# Side-chain edits to a minibinder against a Cryobacterium protein

The target was a helicase-associated domain-containing protein from an unclassified Cryobacterium, possibly a single domain of it. The site lay on helices and adjoining loops, and the binder was a 64-residue miniprotein.

Target sequence: MTFPVPHAVRAGKMLMTEPTALSTLHAEYARLCRLGPDGLTADQTLSLTYFLREQQLRDAQPGDAQIPDAITRWFQNVFALEDFIARLNRMPRENRRVPAGTIPVEEKALTSFVRAQRRAFAGARLCTYQERRLAAIGGFSFHPRDDVWTSHLREYRAFITENGRVPRLRSHDDNEHALAAWAAKQRMAYRRGRLSRERVLDLSGSGFWTWGR

Starting binder sequence: SDDDDDDDNDPEMKKFLKRFINHLIAAAEKKGIDVSPIKQEFETKKLSNKELKEMIFKLHKLLL

Folding the sequences together gives this model.
Amino acid sequence: MTFPVPHAVRAGKMLMTEPTALSTLHAEYARLCRLGPDGLTADQTLSLTYFLREQQLRDAQPGDAQIPDAITRWFQNVFALEDFIARLNRMPRENRRVPAGTIPVEEKALTSFVRAQRRAFAGARLCTYQERRLAAIGGFSFHPRDDVWTSHLREYRAFITENGRVPRLRSHDDNEHALAAWAAKQRMAYRRGRLSRERVLDLSGSGFWTWGR
Amino acid sequence: SDDDDDDDNDPEMKKFLKRFINHLIAAAEKKGIDVSPIKQEFETKKLSNKELKEMIFKLHKLLL
């Protein structure tokens, strides 16, 4: 009887045979290169330049001299953010009401990078490759508040479907109470004119929703 | 990964890189940028895929 020989599980950090978002992105751009598209748009041209730079950086040998430029610096920040998330299983923290100096300088720099990318996305200043490359980072979102909001709406609708009634604020069930509190918060935001038109329409489309509660 | 080391001899990649360089040269000329030294090098030398990628990065820098 033979027993398995342990191998270094650190090799490659590959998860599974299933494609990752990153490997899917790279395969798509590799296919684009092989097809040789004619009539590239300005966005496609810039995106391919970013893709080719990432391939160069991944192929770099130890000791290769790299002259820093904006694209290389952008990828250095992306790689550092990925390393941070892989080590700590969370996004970098923003400056909050915490004692001075409790957030390491490296983490503050990553927070600044993340904020800058979200601003650039909102201003349409990222090329398609940059958008998809950032979206492939586990835990990253361009719209963390919108993702949370949409999740709450889904849970609210699911509660109504399962129970045939709206969640009650005075419920002893913590989850039901949280959903009812969330709903009250949306009504308050609506009365103050701070709820987006899209969110108003989404809530109004829920069968049990009223704005007068 | 070791698969990337074989890229330098890939003829399909070379075909794409040459077409991409022609695209960038055309874009630079449309903006009035002098790319004559790069264009002459591209037309007269046999370049590896690594060298073609370096040329793409030079052209991109000029287009900024």

On the target, the site included Cys33, Arg34, Thr45, Leu48, Thr49, Leu52, Arg53, Gln55, Gln56 and Ile71 in helices, and Gly36, Pro37, Leu40 and Asp69 in loops. The binder faced it with its first and third helices. All structures and binding outcomes below came from computation, and none was measured. Each variant was made from, and compared with, the best design so far.

## 1. K61E

With K61E, the binder was predicted to bind better. Lys61, in its third helix, had made no stable target contact, whereas Glu61 lay near the target's Asp69. Like charges ordinarily repel, so this contact did not explain the gain. The edit was kept.

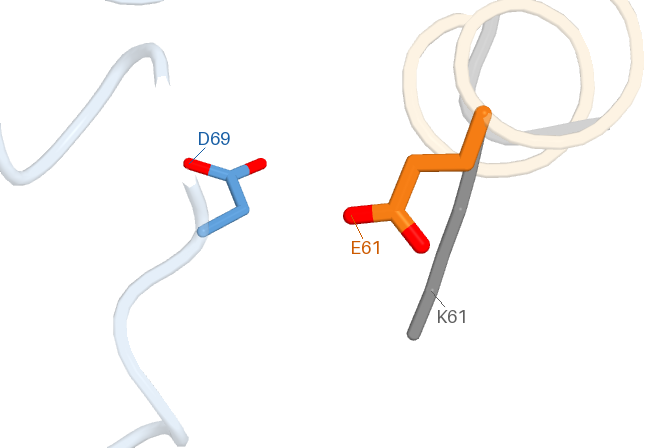
K61E beside target Asp69, with the old side chain in gray, the new one in orange and the target in blue. Dashes in these pictures mark polar contacts in a single prediction; the discussion ignores those that don't recur across predictions.

## 2. D10W+L17W

D10W+L17W was predicted to bind far more weakly and was discarded. The binder's Asp10 had sat in a loop without lasting contacts, while Leu17, in the first helix, had rested against target Leu52. The variant could not be placed reliably. Tryptophan may have been too bulky at position 17, but neither edit was tested alone.

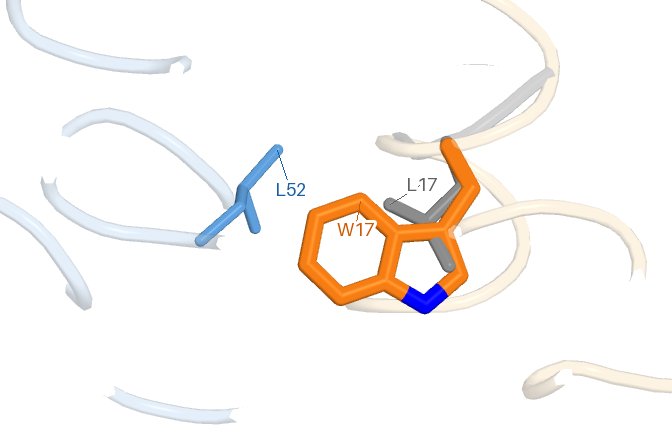
L17W near target Leu52, with the variant overlaid on the earlier pose.

## 3. L64Q

The modelled interface improved with L64Q, which was carried forward. Neither side chain at the binder's last position engaged the target consistently. A polar glutamine may have suited this loop end better than leucine, although the contacts offered no explanation.

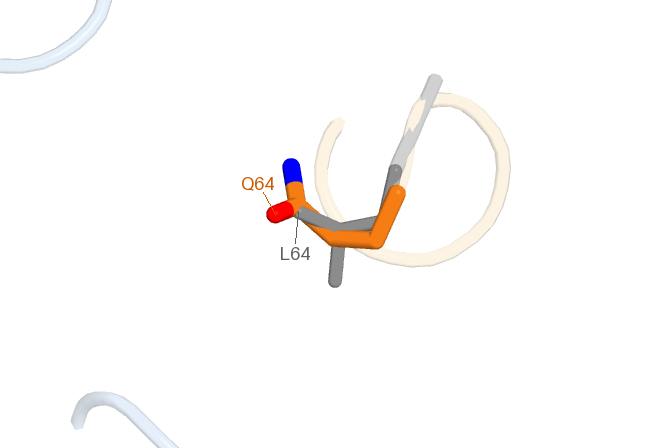
L64Q, with no target residue near enough to draw.

## 4. R19M+I56V

R19M+I56V was predicted to bind more tightly, and both edits were retained. In the binder's first helix, Arg19 had lain against target Pro37 and formed a salt bridge with Asp38. Met19 gave up that bridge and grazed Gly36, Pro37 and Leu40, a largely nonpolar patch that plausibly suited methionine. In the third helix, Val56 only brushed target Thr49 and Leu52, as Ile56 had.

Elsewhere, the binder's Met13 gained contact with Cys33 and its His23 with Leu40, while its Phe16 lost contact with Gly36. The gain could not be assigned to either edit.

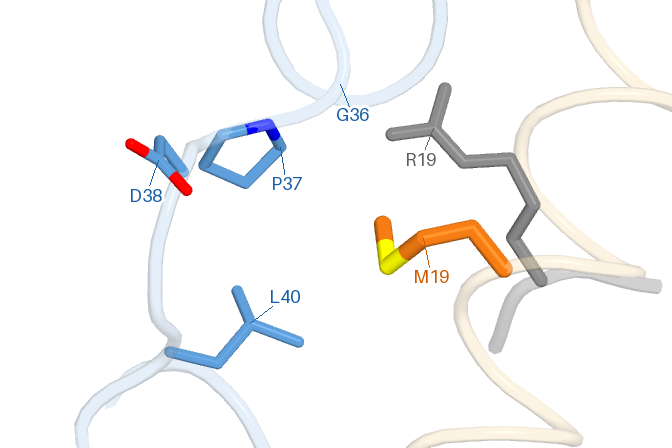
R19M with target Gly36, Pro37, Asp38 and Leu40.

## 5. L24M

L24M made the modelled interface deteriorate sharply and was dropped. Leu24, in the binder's first helix, had lightly touched target Thr45, and Met24 held no persistent contact. So small a change hardly accounted for the loss; the branched leucine may also have supported the binder's own fold.

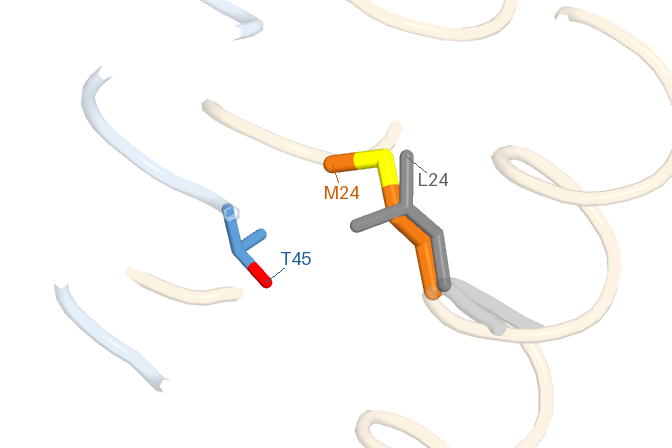
L24M beside target Thr45.

## 6. H23N+E54T

Predicted binding was far worse for H23N+E54T, which was not kept. The binder's His23 had leaned on target Leu40 and hydrogen-bonded to Thr45, whereas Asn23 only skimmed Pro37. In the third helix, Glu54 had hydrogen-bonded to target Gln56, which Thr54 scarcely reached. The shorter side chains probably could not span these gaps, although their separate costs were unknown.

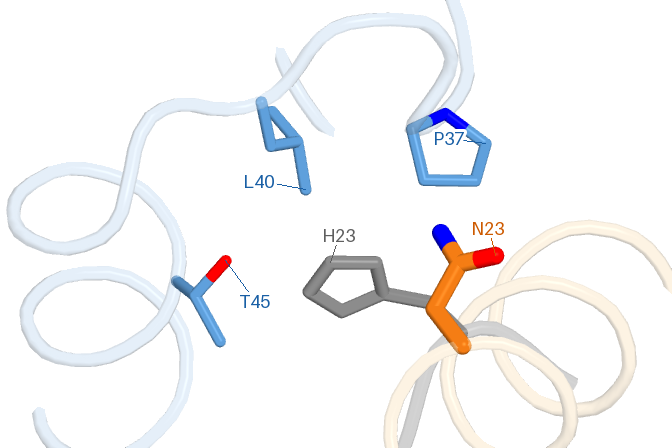
H23N with target Pro37, Leu40 and Thr45.

## 7. F20D+E54L

The F20D+E54L variant was predicted to bind much worse and was rejected. The binder's Phe20, in the first helix, had nestled among target Leu40, Thr45, Leu48 and Leu52. No dependable binding arrangement emerged after the edits. Aspartate would bring a charge to this hydrophobic patch, and leucine could not make Glu54's hydrogen bond to target Gln56; either could have contributed.

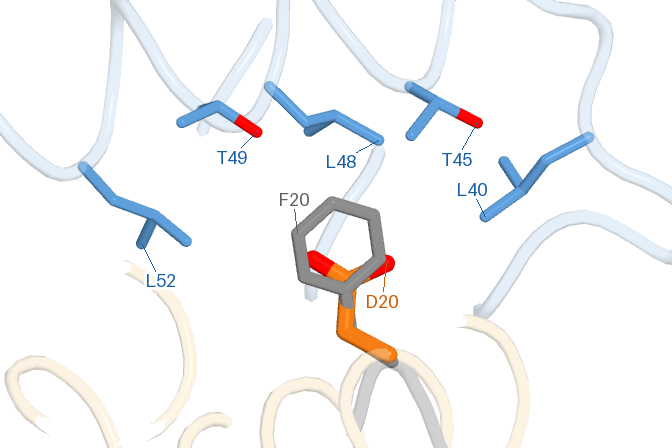
F20D overlaid on the earlier pose, with target Leu40, Thr45, Leu48, Thr49 and Leu52.

## 8. E54Y+F57E

With E54Y+F57E, the modelled interface deteriorated severely, and the pair was discarded. Phe57, in the binder's third helix, had covered target Thr49, Leu52, Arg53 and Gln56. The variant's position was uncertain. Glutamate lacked the ring's broad nonpolar face, a plausible cause, but Gln56's hydrogen-bond partner, Glu54, had also been replaced.

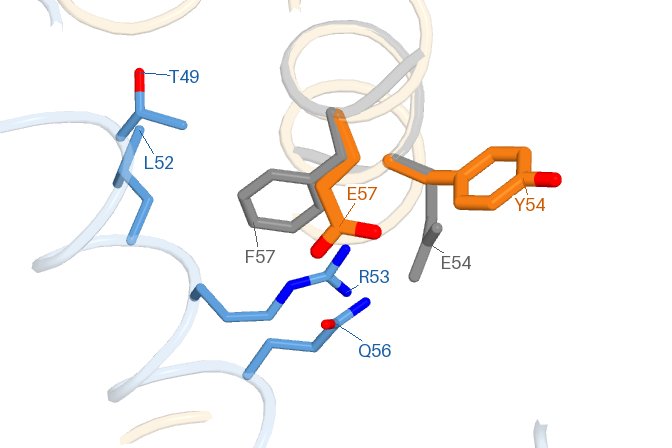
E54Y+F57E overlaid on the earlier pose, with target Thr49, Leu52, Arg53 and Gln56.

## 9. H23T+F57L

H23T+F57L was predicted to bind far more weakly and was set aside. The binder had no reliable placement without the rings of His23, which had met target Leu40 and Thr45, and Phe57. Leucine kept position 57 hydrophobic but was smaller and not flat, and threonine lacked histidine's reach. The two effects could not be separated.

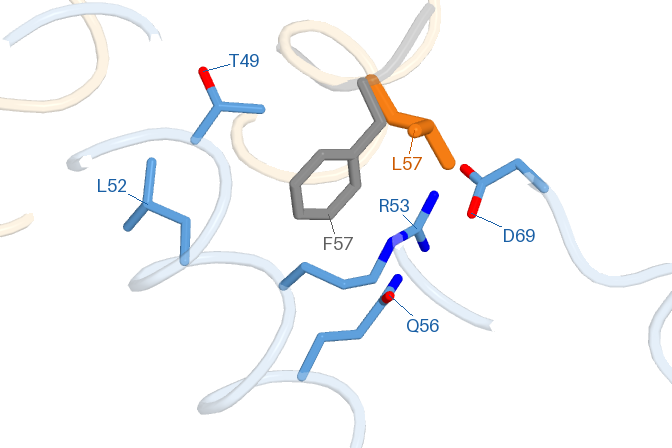
F57L overlaid on the earlier pose, with target Thr49, Leu52, Arg53, Gln56 and Asp69.

## 10. F20M

On its own, F20M was predicted to bind far worse, so the binder kept Phe20. Its contacts with target Leu40, Thr45, Leu48 and Leu52 gave way to an uncertain pose. Because methionine is also nonpolar, the result suggested that this patch needed the shape of the rigid ring as well as hydrophobicity.

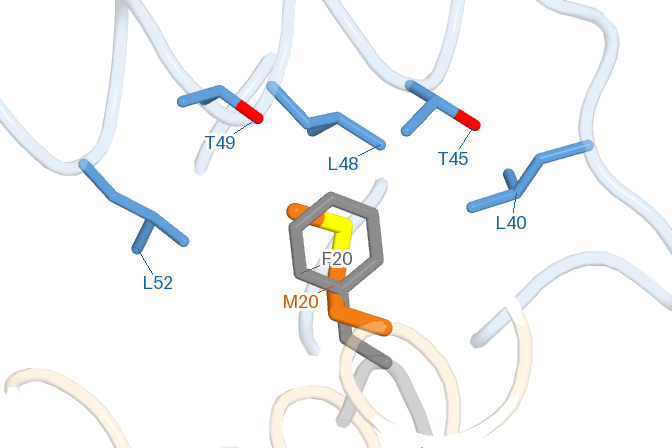
F20M among target Leu40, Thr45, Leu48, Thr49 and Leu52.

## 11. K15E

The modelled interface deteriorated with K15E, and the edit was dropped. Neither residue at this position in the binder's first helix kept contact with the target, leaving the loss unexplained by contacts. Extra negative charge near the binder's acidic N-terminal stretch may have been unfavorable.

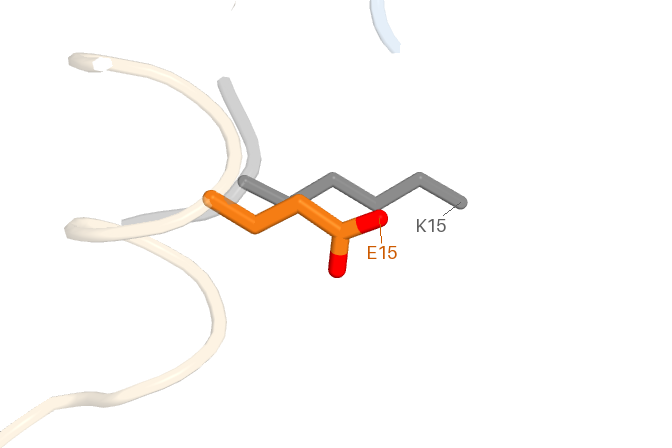
K15E, with no target residue within drawing range.

## 12. F20Y+E54D

F20Y+E54D was predicted to bind much more weakly and was not retained. Both edits were conservative, yet the binder could not be positioned with confidence. Tyrosine added a hydroxyl to the ring that had sat among the target's leucines, while aspartate shortened the side chain that had reached target Gln56. Either might have spoiled a close fit.

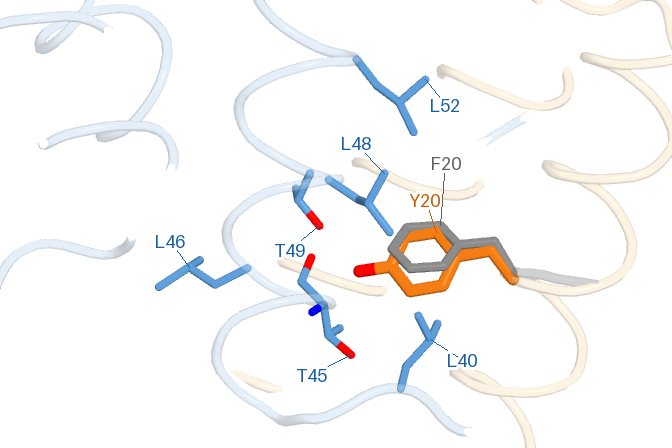
F20Y overlaid on the earlier pose, with target Leu40, Thr45, Leu46, Leu48, Thr49 and Leu52.

## 13. N22T

N22T left predicted binding essentially unchanged and was not adopted. Neither asparagine nor threonine at this position in the binder's first helix made lasting target contact, consistent with a tolerated swap of small polar residues.

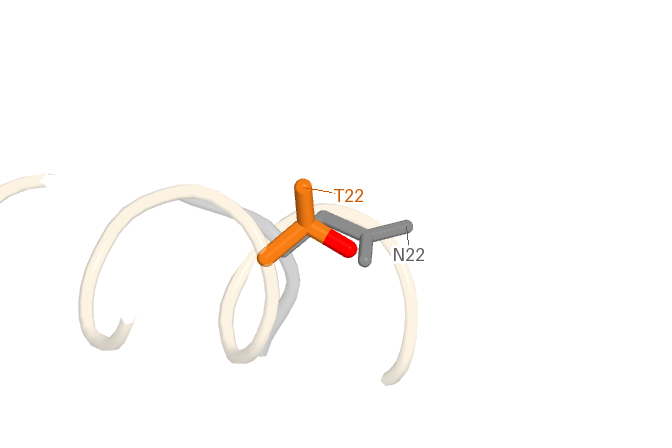
N22T, with no target residue close enough to show.

## 14. A27L

The modelled interface was about as good with A27L, and the best design so far stood. Ala27, in the binder's first helix, had no regular target contact, while the larger Leu27 just reached target Thr45. The binder's Lys50 also gained a salt bridge with target Asp64, without evident net benefit.

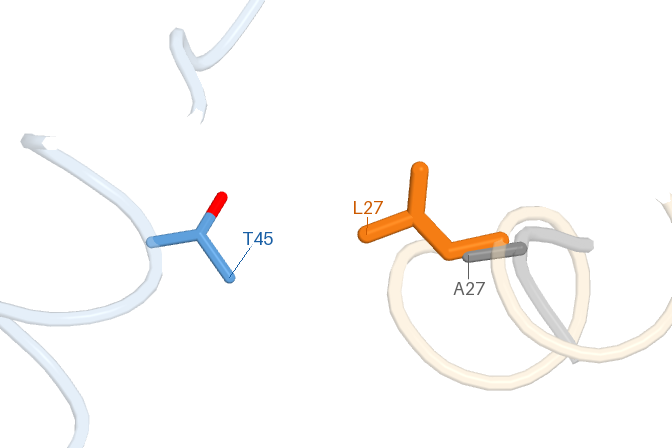
A27L beside target Thr45.

## 15. H60G

With H60G, the binder was predicted to bind far worse, and the edit was rejected. His60, in its third helix, had rested against target Thr49 and Ile71; the variant had no trustworthy pose. Glycine removed that side chain and may also have loosened the helix.

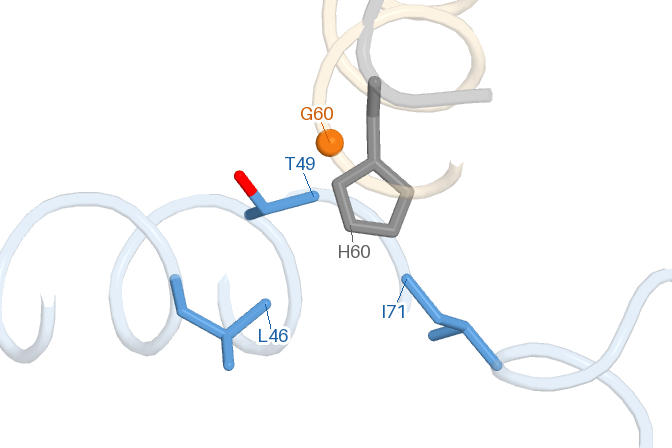
H60G with target Leu46, Thr49 and Ile71.

## 16. A27L+L52R

A27L+L52R was predicted to bind better, and both edits were kept. Leu27 again grazed target Thr45. Position 52 in the binder's third helix made no stable target contact as leucine or arginine, although the binder's Phe16 gained contact with the target's Leu52. Since A27L alone had been neutral, the gain appeared to come from L52R or the combination, perhaps indirectly.

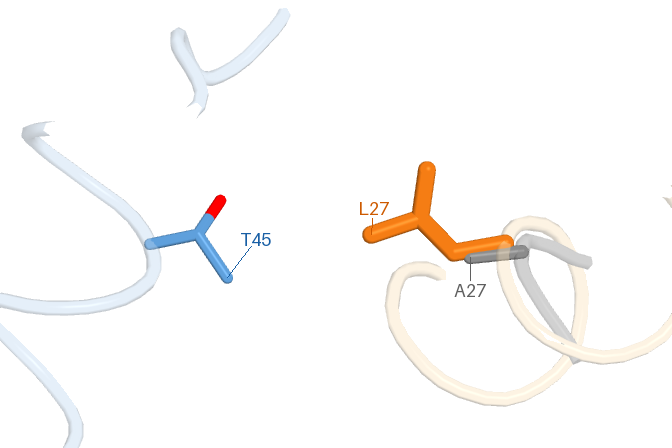
A27L, from the paired variant, near target Thr45.

## The final design and the target's preferences

The best design overall carried R19M+A27L+L52R+I56V+K61E+L64Q. It was predicted to bind far better than the starting design, with a confidently modelled interface.

Final binder sequence: SDDDDDDDNDPEMKKFLKMFINHLIALAEKKGIDVSPIKQEFETKKLSNKERKEMVFKLHELLQ

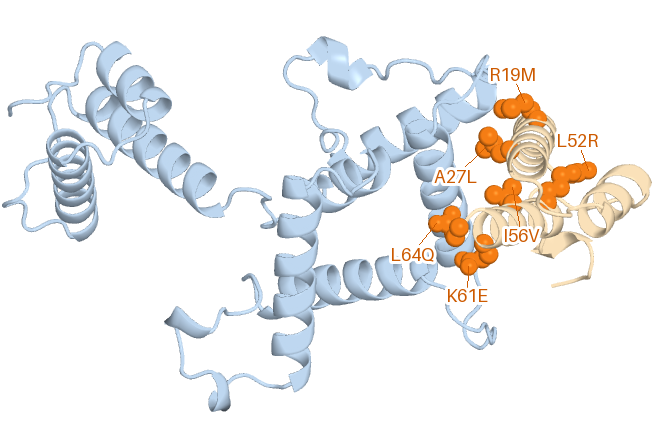
The final complex, with the target in pale blue, the binder in pale orange and side chains that differ from the start as orange spheres.

The predictions favored a hydrophobic center built on the binder's Phe20, set against target Leu40, Thr45, Leu48 and Leu52. Nonpolar Met13, Phe16, Leu17 and Met19 extended it over the target's Cys33, Pro37 and leucines. The binder's Phe57 supplied another ring across target Thr49, Leu52, Arg53 and Gln56. Histidine suited binder position 23, combining packing with a hydrogen bond to Thr45, and position 60, against Thr49 and Ile71. Long polar side chains completed the rim, with binder Glu12 pairing with target Arg34, Lys53 with Gln55 and Glu54 with Gln56.

The predictions argued most directly against methionine at binder positions 20 and 24, glycine at 60 and, less strongly, glutamate at 15. Every variant replacing Leu17, His23, Glu54 or Phe57 also fared far worse, though always with a second edit present. Overall, the predictions favored preserving the central rings and hydrogen bonds while varying the periphery, including polar or charged side chains in place of the binder's leucines at 52 and 64.